Interviewer: This site on a bacterial YdhG-like domain-containing protein mixes aromatic rings with hydroxyls and charges, across strands and loops. How does a 66-residue helical minibinder cover the greasy parts while satisfying the polar ones?

The target is MAGRTSNTVAKVRKKTATQPAAAEPKLLSGGNPQIAKGYGDAPVQAYIAAIPGWKSAVGRRLDALITRTVPGVNKAVKWNSPLYGIEGQGWFLSVHCFTKYVKVAFFRGASLNPLPPGHSKQKEVRYFDIREDDEIDEAQLAAWVEQASRLPGERM

The starting binder is QSLEEAYEALKPRVEATGDPELEARYRMLGLLVDDLAASGPGAPEADVAVDRAIYKELEDDVRAKQ

Modelled complex:
Amino acid sequence: MAGRTSNTVAKVRKKTATQPAAAEPKLLSGGNPQIAKGYGDAPVQAYIAAIPGWKSAVGRRLDALITRTVPGVNKAVKWNSPLYGIEGQGWFLSVHCFTKYVKVAFFRGASLNPLPPGHSKQKEVRYFDIREDDEIDEAQLAAWVEQASRLPGERM
Amino acid sequence: QSLEEAYEALKPRVEATGDPELEARYRMLGLLVDDLAASGPGAPEADVAVDRAIYKELEDDVRAKQ
């Protein structure tokens, strides 16, 4: 890659296989990245970039879908989980990586139509779990996101 | 006491705080507890230990509000 600091492209840095990578976030159980609590897009992107393997691609696809479905969506990472919400209304969904799947939790999932399939002991919560090689029904997921974004969310 | 049992027992104490942030933290911990229940006795010890640390931090904050 060099930039003008040398024809390049740059930038700053030309990386090679021998250059050590910057320290990466610690991975917790299931490969869930440990990311310091923070608000905005940056900590969510750091979380997604740190996800190992196929789950990172799922994280990128989820983030893109949520962002285009709810323009201006608020983002944060808390408790090592991305949260998506609406200013003044609260958080409507969270994402967390487990060993065999990426879990999307809809905090008011019981009010969505159709109901997301994953059950929680928490009566209002429903899950949508994405496993390796699942085909993601993006139209259905976007419909759930759009509905959830209009409901009172979790205040955090 | 198992983490699942401790988690359930914490609920009325969290609710008694009236603190929406503690209630939200409780619900987020519930996602981890649901996953442990699905894994059964084979849940990795490292996963259990992380979740217990999250539980302990929440329980400490709940206690501070009592």
């Amino acid at each position: 890659m060099a930039g003008r600091t040398s024809n390049t492209v740059a930038k700053v840095r030309k990386k090679t296989a021998t250059q050590p990578a910057a320290a990466e976030p610690k991975l917790l159980s299931g490969g869930n990245p440990q990311i310091a609590k923070g608000y905005g897009d940056a900590p969510v992107q750091a979380y997604i970039a740190a996800i190992p393997g196929w789950k990172s691609a799922v994280g990128r696809r989820l983030d893109a879908l949520i962002t285009r479905t709810v323009p201006g969506v608020n983002k944060a990472v808390k408790w090592n989980s991305p949260l998506y919400g609406i200013e003044g209304q609260g958080w409507f969904l969270s994402v967390h990586c487990f060993t065999k799947y990426v879990k999307v939790a809809f905090f008011r999932g019981a009010s969505l139509n159709p109901l997301p399939p994953g059950h929680s002991k928490q009566k209002e919560v429903r899950y949508f779990d994405i496993r390796e090689d699942d085909e993601i029904d993006e139209a259905q997921l976007a419909a759930w996101v759009e509905q959830a974004s209009r409901l009172p969310g979790e205040r955090m | 006491q198992s983490l699942e049992e401790a988690y359930e027992a914490l609920k009325p104490r969290v609710e008694a705080t009236g603190d929406p942030e503690l209630e939200a933290r409780y619900r987020m911990l519930g996602l981890l507890v649901d996953d442990l229940a699905a894994s059964g006795p084979g849940a990795p010890e490292a996963d259990v230990a992380v979740d217990r640390a999250i539980y302990k931090e929440l329980e400490d904050d709940v206690r501070a509000k009592q």

Designer: We can compare binder variants with the reference, meaning the best design so far. All structures are computed, and each effect comes from comparing predicted interfaces, not from measurement.

Interviewer: Suppose L31M+D34E were present. Would this be a poorer binder?

Designer: No, it is predicted to be about as good, so the start remains the reference. Met31 adds contact with target Phe107 and Val125. Glu34 keeps the hydrogen bonds to target Ser120 and Tyr127 and adds one to the Lys121 backbone. These extra contacts bring no clear benefit.

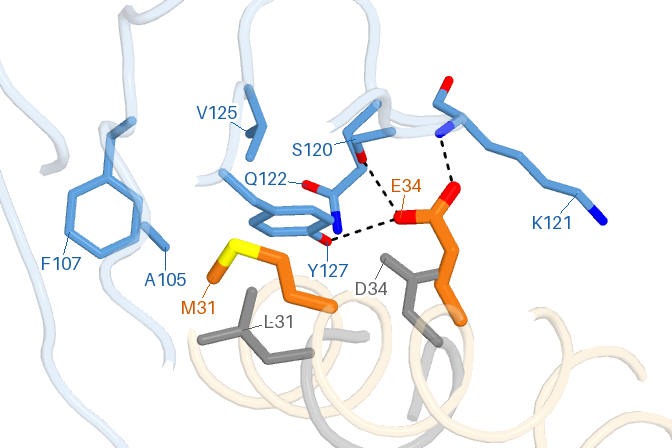
L31M+D34E near target Phe107, Ser120 and Tyr127, with old side chains gray, new ones orange and target residues blue. Here and below, any dashes link polar atoms that lie close in one sampled model; the text goes by what most predictions agree on, which may be fewer bonds.

Interviewer: Does L31V+D35L render the binder less effective?

Designer: Yes, less effective in the prediction. The shorter Val31 only grazes target Tyr127, where leucine rests firmly, and Leu35 cannot make aspartate's hydrogen bond to target Tyr101. The binder also shifts, and either mutation could be responsible.

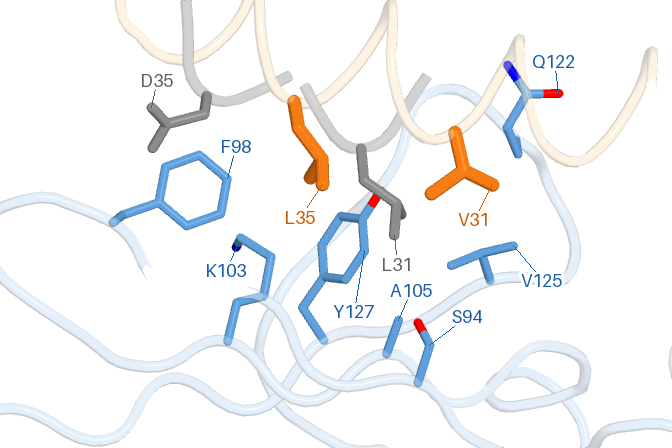
L31V+D35L near target Phe98, Lys103 and Tyr127.

Interviewer: Does D35E+D47L show enhanced affinity over the reference?

Designer: No, predicted affinity is greatly diminished. The two aspartates hydrogen-bond to target Tyr101 and Ser29, respectively. The variant cannot be placed reliably, so there are no new contacts to explain the drop.

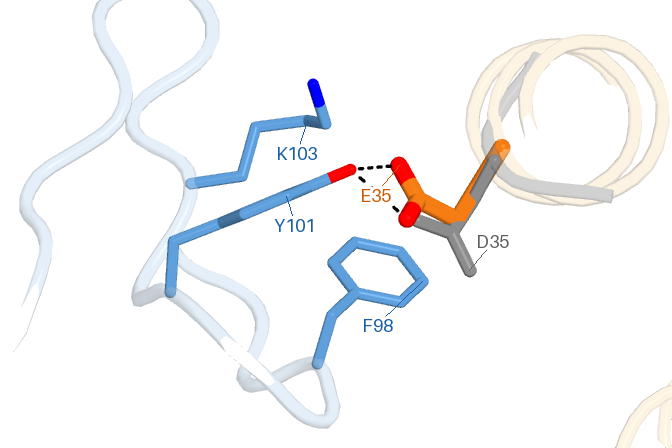
D35E near target Phe98, Tyr101 and Lys103.

Interviewer: Does R25H+G30A weaken or strengthen the association?

Designer: Neither, as modelled. His25 lies against target Trp79 as arginine does, adding a hydrogen bond, while Ala30, like glycine, hardly reaches target Gln122. The reference stays.

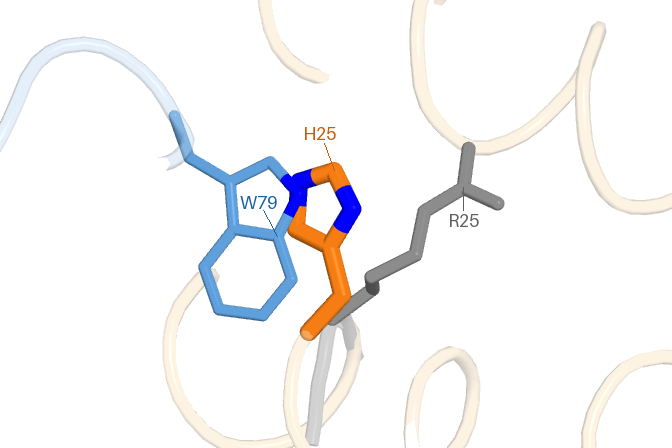
R25H beside target Trp79.

Interviewer: Suppose the binder carried M28F. Would it bind more poorly?

Designer: No, it is predicted to bind better, and becomes the reference. On helix 2, Phe28 keeps methionine's contacts with target Trp79, Phe107 and Met156 and also reaches Ser81 and Ser94 in the strands. A ring probably fills this partly aromatic pocket better. The binder shifts too, and its Asp35 gains a salt bridge to target Lys103.

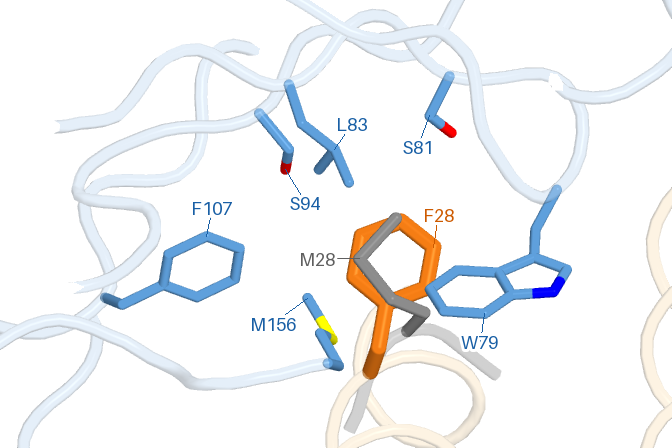
M28F among target Trp79, Ser81, Ser94, Phe107 and Met156.

Interviewer: Does F28Y+D34E make binding less effective?

Designer: No, more effective by prediction, and both mutations carry forward. Tyr28 keeps the ring contacts and hydrogen-bonds to target Ser81 and Ser94. Where Asp34 now simply leans on target Lys121, Glu34 bonds to that residue's backbone and to target Ser120 and Tyr127. Neither mutation can take the credit alone.

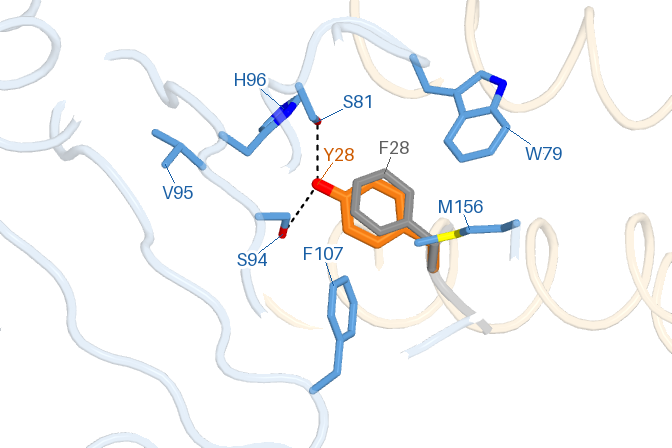
F28Y near target Trp79, Ser81 and Ser94.

Interviewer: Is affinity enhanced with D47H+E57Q?

Designer: No, computed affinity falls sharply. In this reference, Asp47 on helix 3 hydrogen-bonds to both the side chain and backbone of target Thr99. His47 instead engages target Leu28 and Ser29, and binder Tyr28 loses its bond to target Ser94. Binder position 57 makes little contact either way, so I suspect the change at 47.

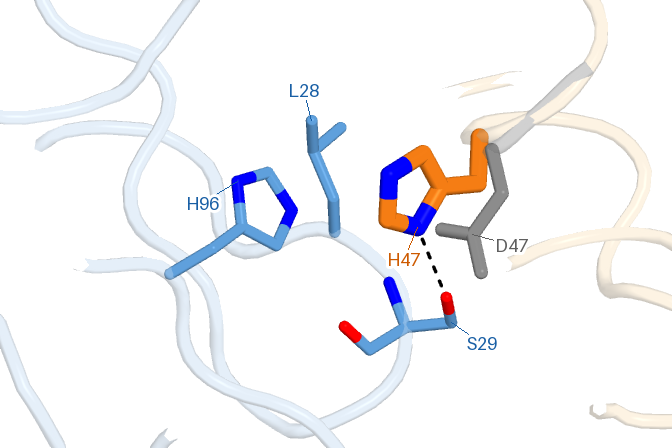
D47H near target Leu28, Ser29 and His96, with the old binder overlaid on the new pose.

Interviewer: Does L36Y weaken or strengthen the association?

Designer: It weakens the predicted association. Leu36 sits against target Phe98, whereas tyrosine only brushes it. The larger, stiffer side chain apparently cannot settle in the same place.

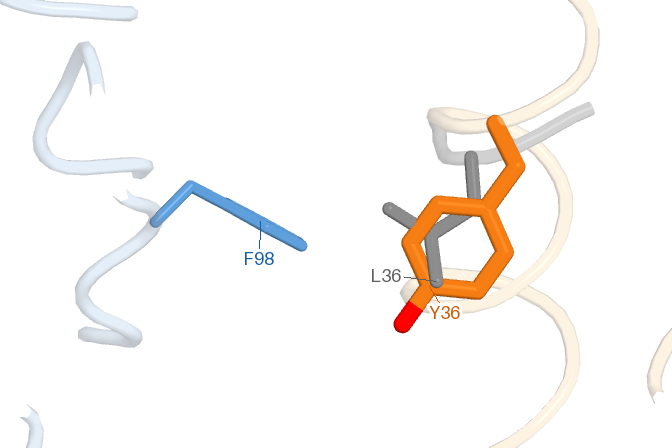
L36Y beside target Phe98.

Interviewer: Suppose L31T+L32F were present. Would the binder be poorer?

Designer: Yes, poorer in the model. Leu31 touches target Phe107, Gln122, Val125 and Tyr127, but the smaller, polar threonine keeps only Tyr127. Phe32 retains target His96 and adds Phe98. Lost nonpolar contact at 31 may outweigh that gain, though the effects are not separated.

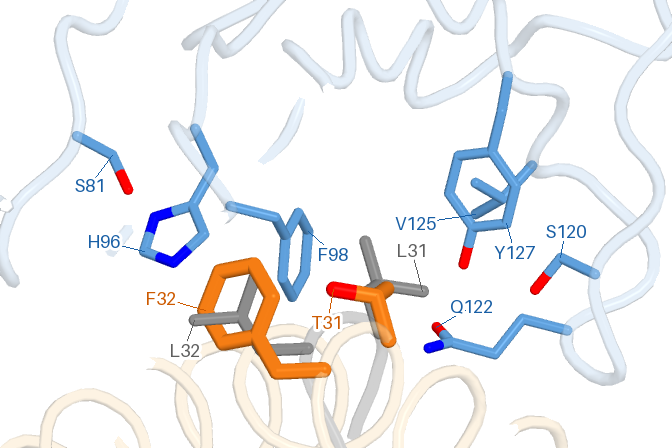
L31T+L32F near target His96, Phe98, Val125 and Tyr127.

Interviewer: Does R25H+Y28M+L31M render the binder less effective?

Designer: Yes, it is expected to bind less well. Met28 gives up the ring and the hydrogen bonds to target Ser81 and Ser94. Met31 loses target Gln122 and a backbone hydrogen bond with Tyr127, while His25 stays on target Trp79. R25H and L31M each appear in an earlier neutral pair, which points tentatively to Y28M.

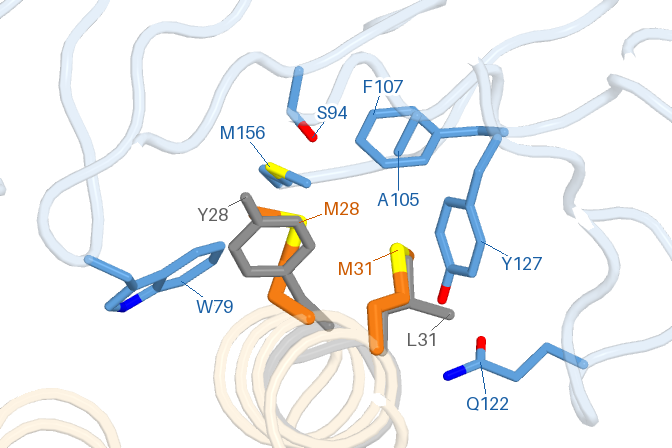
Y28M+L31M near target Trp79, Ser94, Phe107 and Tyr127.

Interviewer: Does E34M+E57I show enhanced affinity?

Designer: No, modelled affinity is diminished. Met34 only skims target Lys121, abandoning glutamate's hydrogen bonds to that loop and to target Tyr127. That seems the likelier cause, since Ile57 loses just a marginal contact with target Trp79.

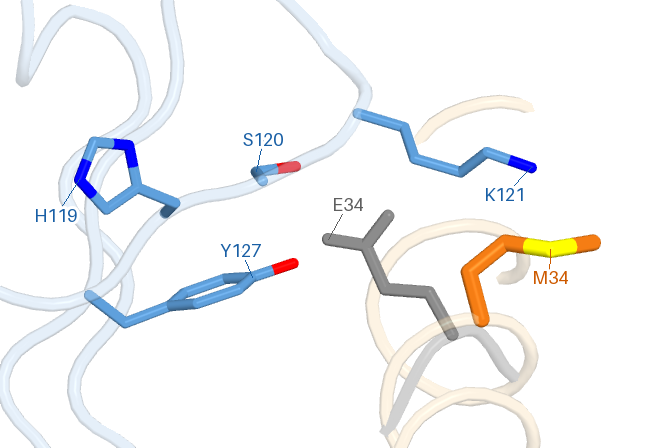
E34M near target Ser120, Lys121 and Tyr127.

Interviewer: Does L32Y+A49I+E57D weaken or strengthen the association?

Designer: It is predicted to weaken it greatly. Tyr32 keeps leucine's contact with target His96 and hydrogen-bonds to target Ser81, while binder Tyr28 loses its packing on that serine and its bond to target Ser94. The two tyrosines may compete for room. Ile49 and Asp57 make no lasting target contact, but could still contribute.

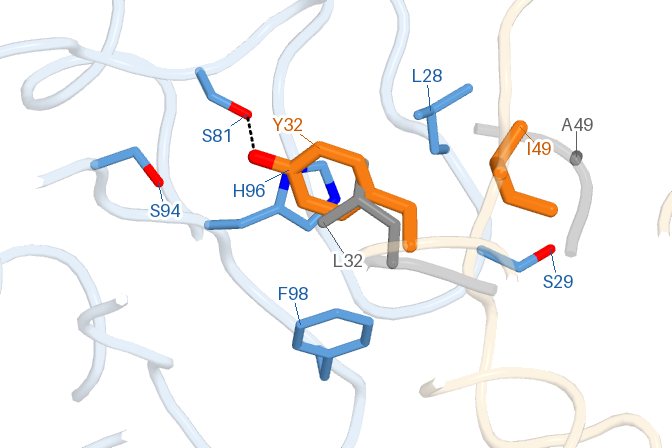
L32Y+A49I with target Leu28, Ser81, Ser94 and His96.

Interviewer: Suppose the mutations were A46N+D47Y. Would binding suffer?

Designer: Yes, predicted binding is poorer. Tyr47 lies against target Ser29 and forfeits aspartate's bonds to target Thr99, while Asn46 loses alanine's faint touch on that threonine. The binder shifts, consistent with Asp47 helping to position helix 3.

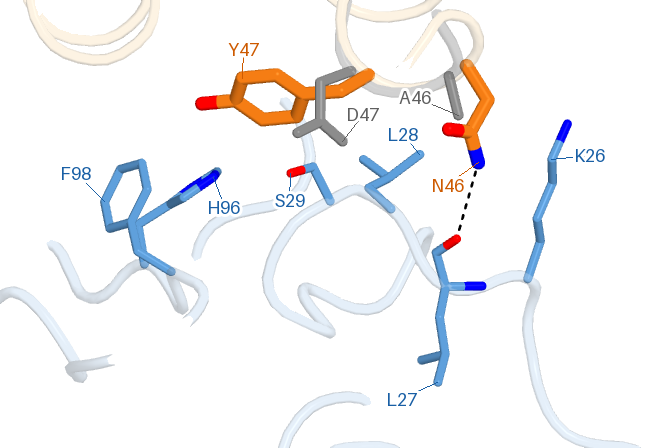
A46N+D47Y near target Leu28, Ser29 and Phe98, with the old binder overlaid on the new pose.

Interviewer: Does E34K make the binder less effective?

Designer: Yes, far less effective, as computed. Lys34 touches target Lys121 but loses the hydrogen bonds to its backbone and to target Ser120 and Tyr127. Replacing an acceptor with a positive charge beside another lysine plausibly adds repulsion to that loss.

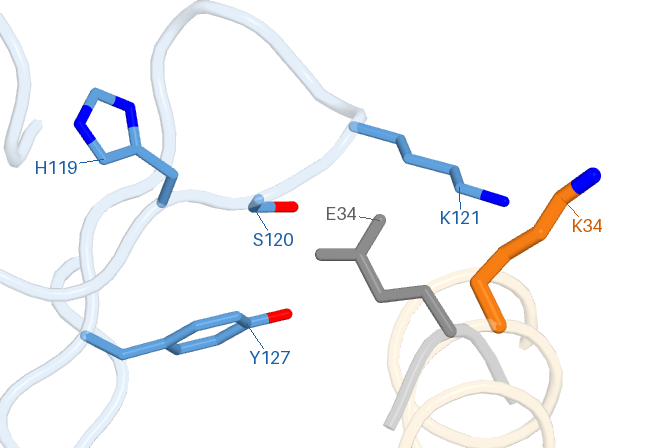
E34K near target Ser120, Lys121 and Tyr127.

Interviewer: Does E21F+D35S enhance affinity over the reference?

Designer: Yes, predicted affinity is enhanced, and this becomes the reference. Glu21 scarcely meets target Met156, whereas Phe21 rests on target Arg155. Ser35 trades aspartate's salt bridge with target Lys103 for a hydrogen bond and loses target Tyr101, but removes a negative charge near target Asp129. The new packing, the relief of repulsion, or both may help.

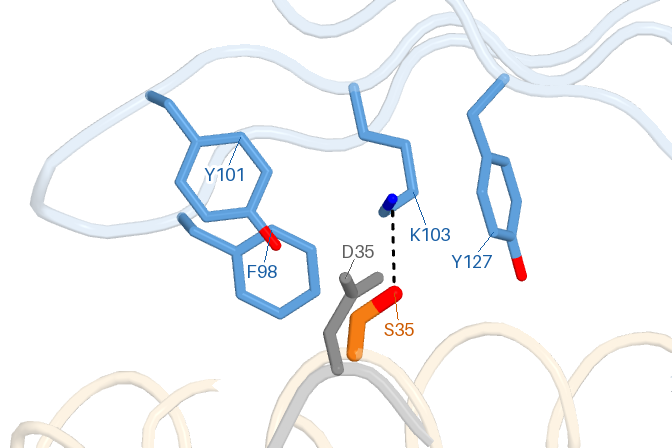
D35S near target Phe98, Tyr101 and Lys103.

Interviewer: Does R27S+G30L weaken or strengthen the association?

Designer: It does neither in the prediction, so the reference stands. Ser27 loses arginine's salt bridge to target Glu154 but keeps the backbone hydrogen bond to target Gln122, and Leu30 remains peripheral. The bridge may be dispensable, or added packing on target Trp79 may compensate.

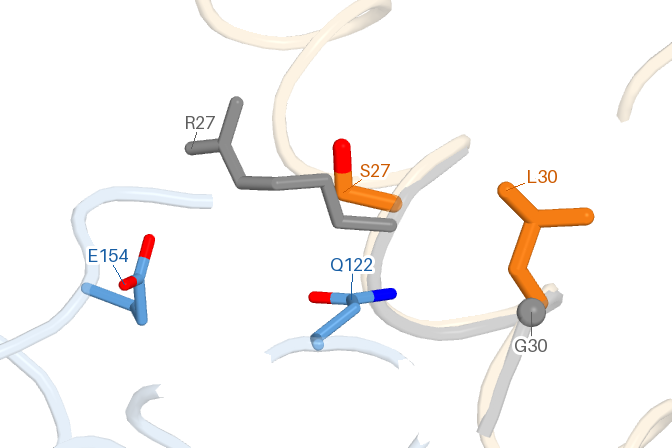
R27S+G30L near target Gln122 and Glu154.

Interviewer: Suppose Y28F+S39Q+D51L were present. Would this be a poorer binder?

Designer: No, a better one by prediction, and all three carry forward. Phe28 loses the hydrogen bonds to target Ser81 and Ser94 but regains contact with target Trp79, which Tyr28 lacks in the preceding reference. Gln39 and Leu51 only graze the target around Phe98. The contacts do not settle which mutation helps.

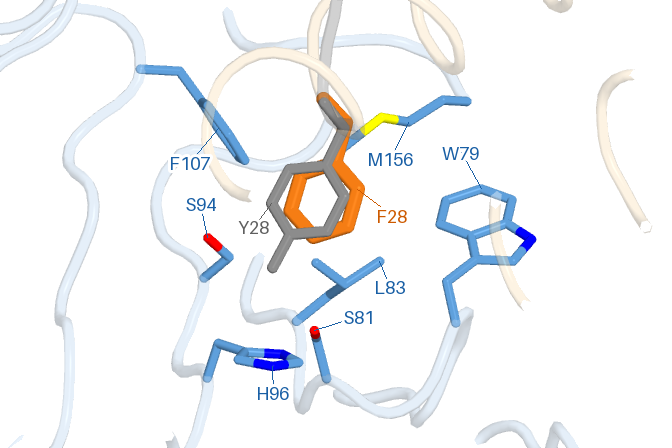
Y28F among target Trp79, Ser81, Ser94 and Phe107.

Interviewer: Does F28H render the binder less effective?

Designer: No, it is modelled as about equally effective, and Phe28 stays. His28 keeps target Phe107 and Met156 and hydrogen-bonds to target Ser94, perhaps offsetting the smaller ring's lost packing on target Trp79 and Ser81.

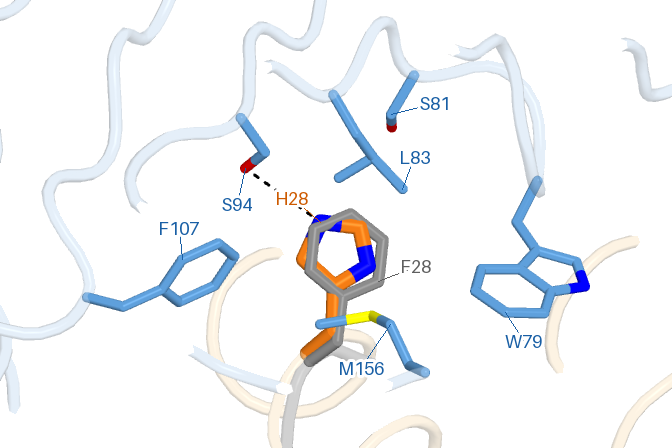
F28H among target Trp79, Ser94, Phe107 and Met156.

Interviewer: Does F21Q+S35I show enhanced affinity?

Designer: No, expected affinity is much diminished. Gln21 hardly reaches target Arg155. Ile35 adds contact with target His96 but puts a nonpolar group against target Lys103 in place of a hydrogen bond. Both changes could be costly.

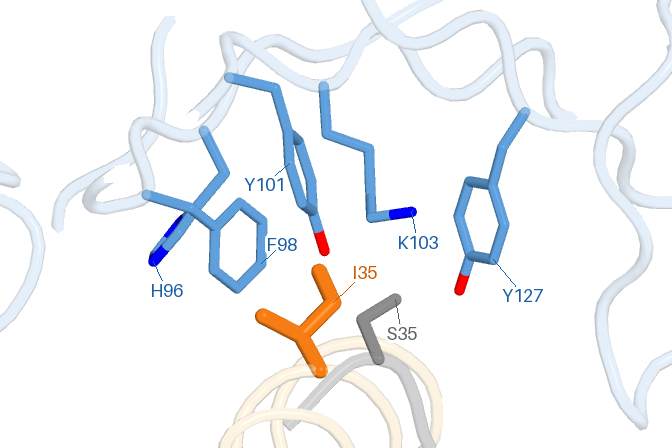
S35I near target His96, Phe98 and Lys103.

Interviewer: Which design ranks best overall?

Designer: The one carrying E21F+M28F+D34E+D35S+S39Q+D51L relative to the start. It is predicted to bind far better than the starting design, with a confidently modelled interface.

Its sequence is QSLEEAYEALKPRVEATGDPFLEARYRFLGLLVESLAAQGPGAPEADVAVLRAIYKELEDDVRAKQ

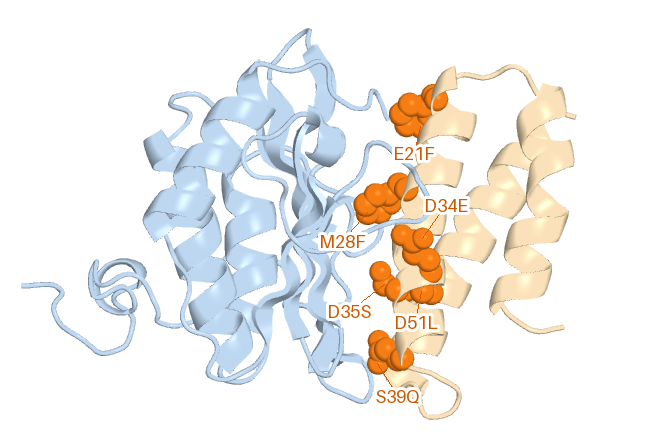
The final complex, with the target pale blue, the binder pale orange and side chains that differ from the start as orange spheres.

Interviewer: What does this target want from a binder?

Designer: The predictions favor an interface carried mainly by helix 2. Binder position 28 suits a ring in the pocket lined by target Trp79, Phe107 and Met156. Phenylalanine outranks methionine, histidine is comparable to phenylalanine, and tyrosine's hydroxyl appears optional. Leucine suits binder positions 31, 32 and 36, with methionine apparently tolerated at 31.

Around that core, they favor binder Glu34 bonding to target Ser120, Lys121 and Tyr127, and binder Asp47 holding helix 3 against target Thr99. Binder Phe21 and Ser35 are favored as a pair, meeting target Arg155 and Lys103.

The clearest things to avoid in the binder are lysine at 34 and tyrosine at 36. With less certainty, because the mutations come in combinations, the predictions also disfavor short branched residues at 31, aromatics at 32, methionine at 34, bulky nonpolar residues at 35, and replacing Asp47.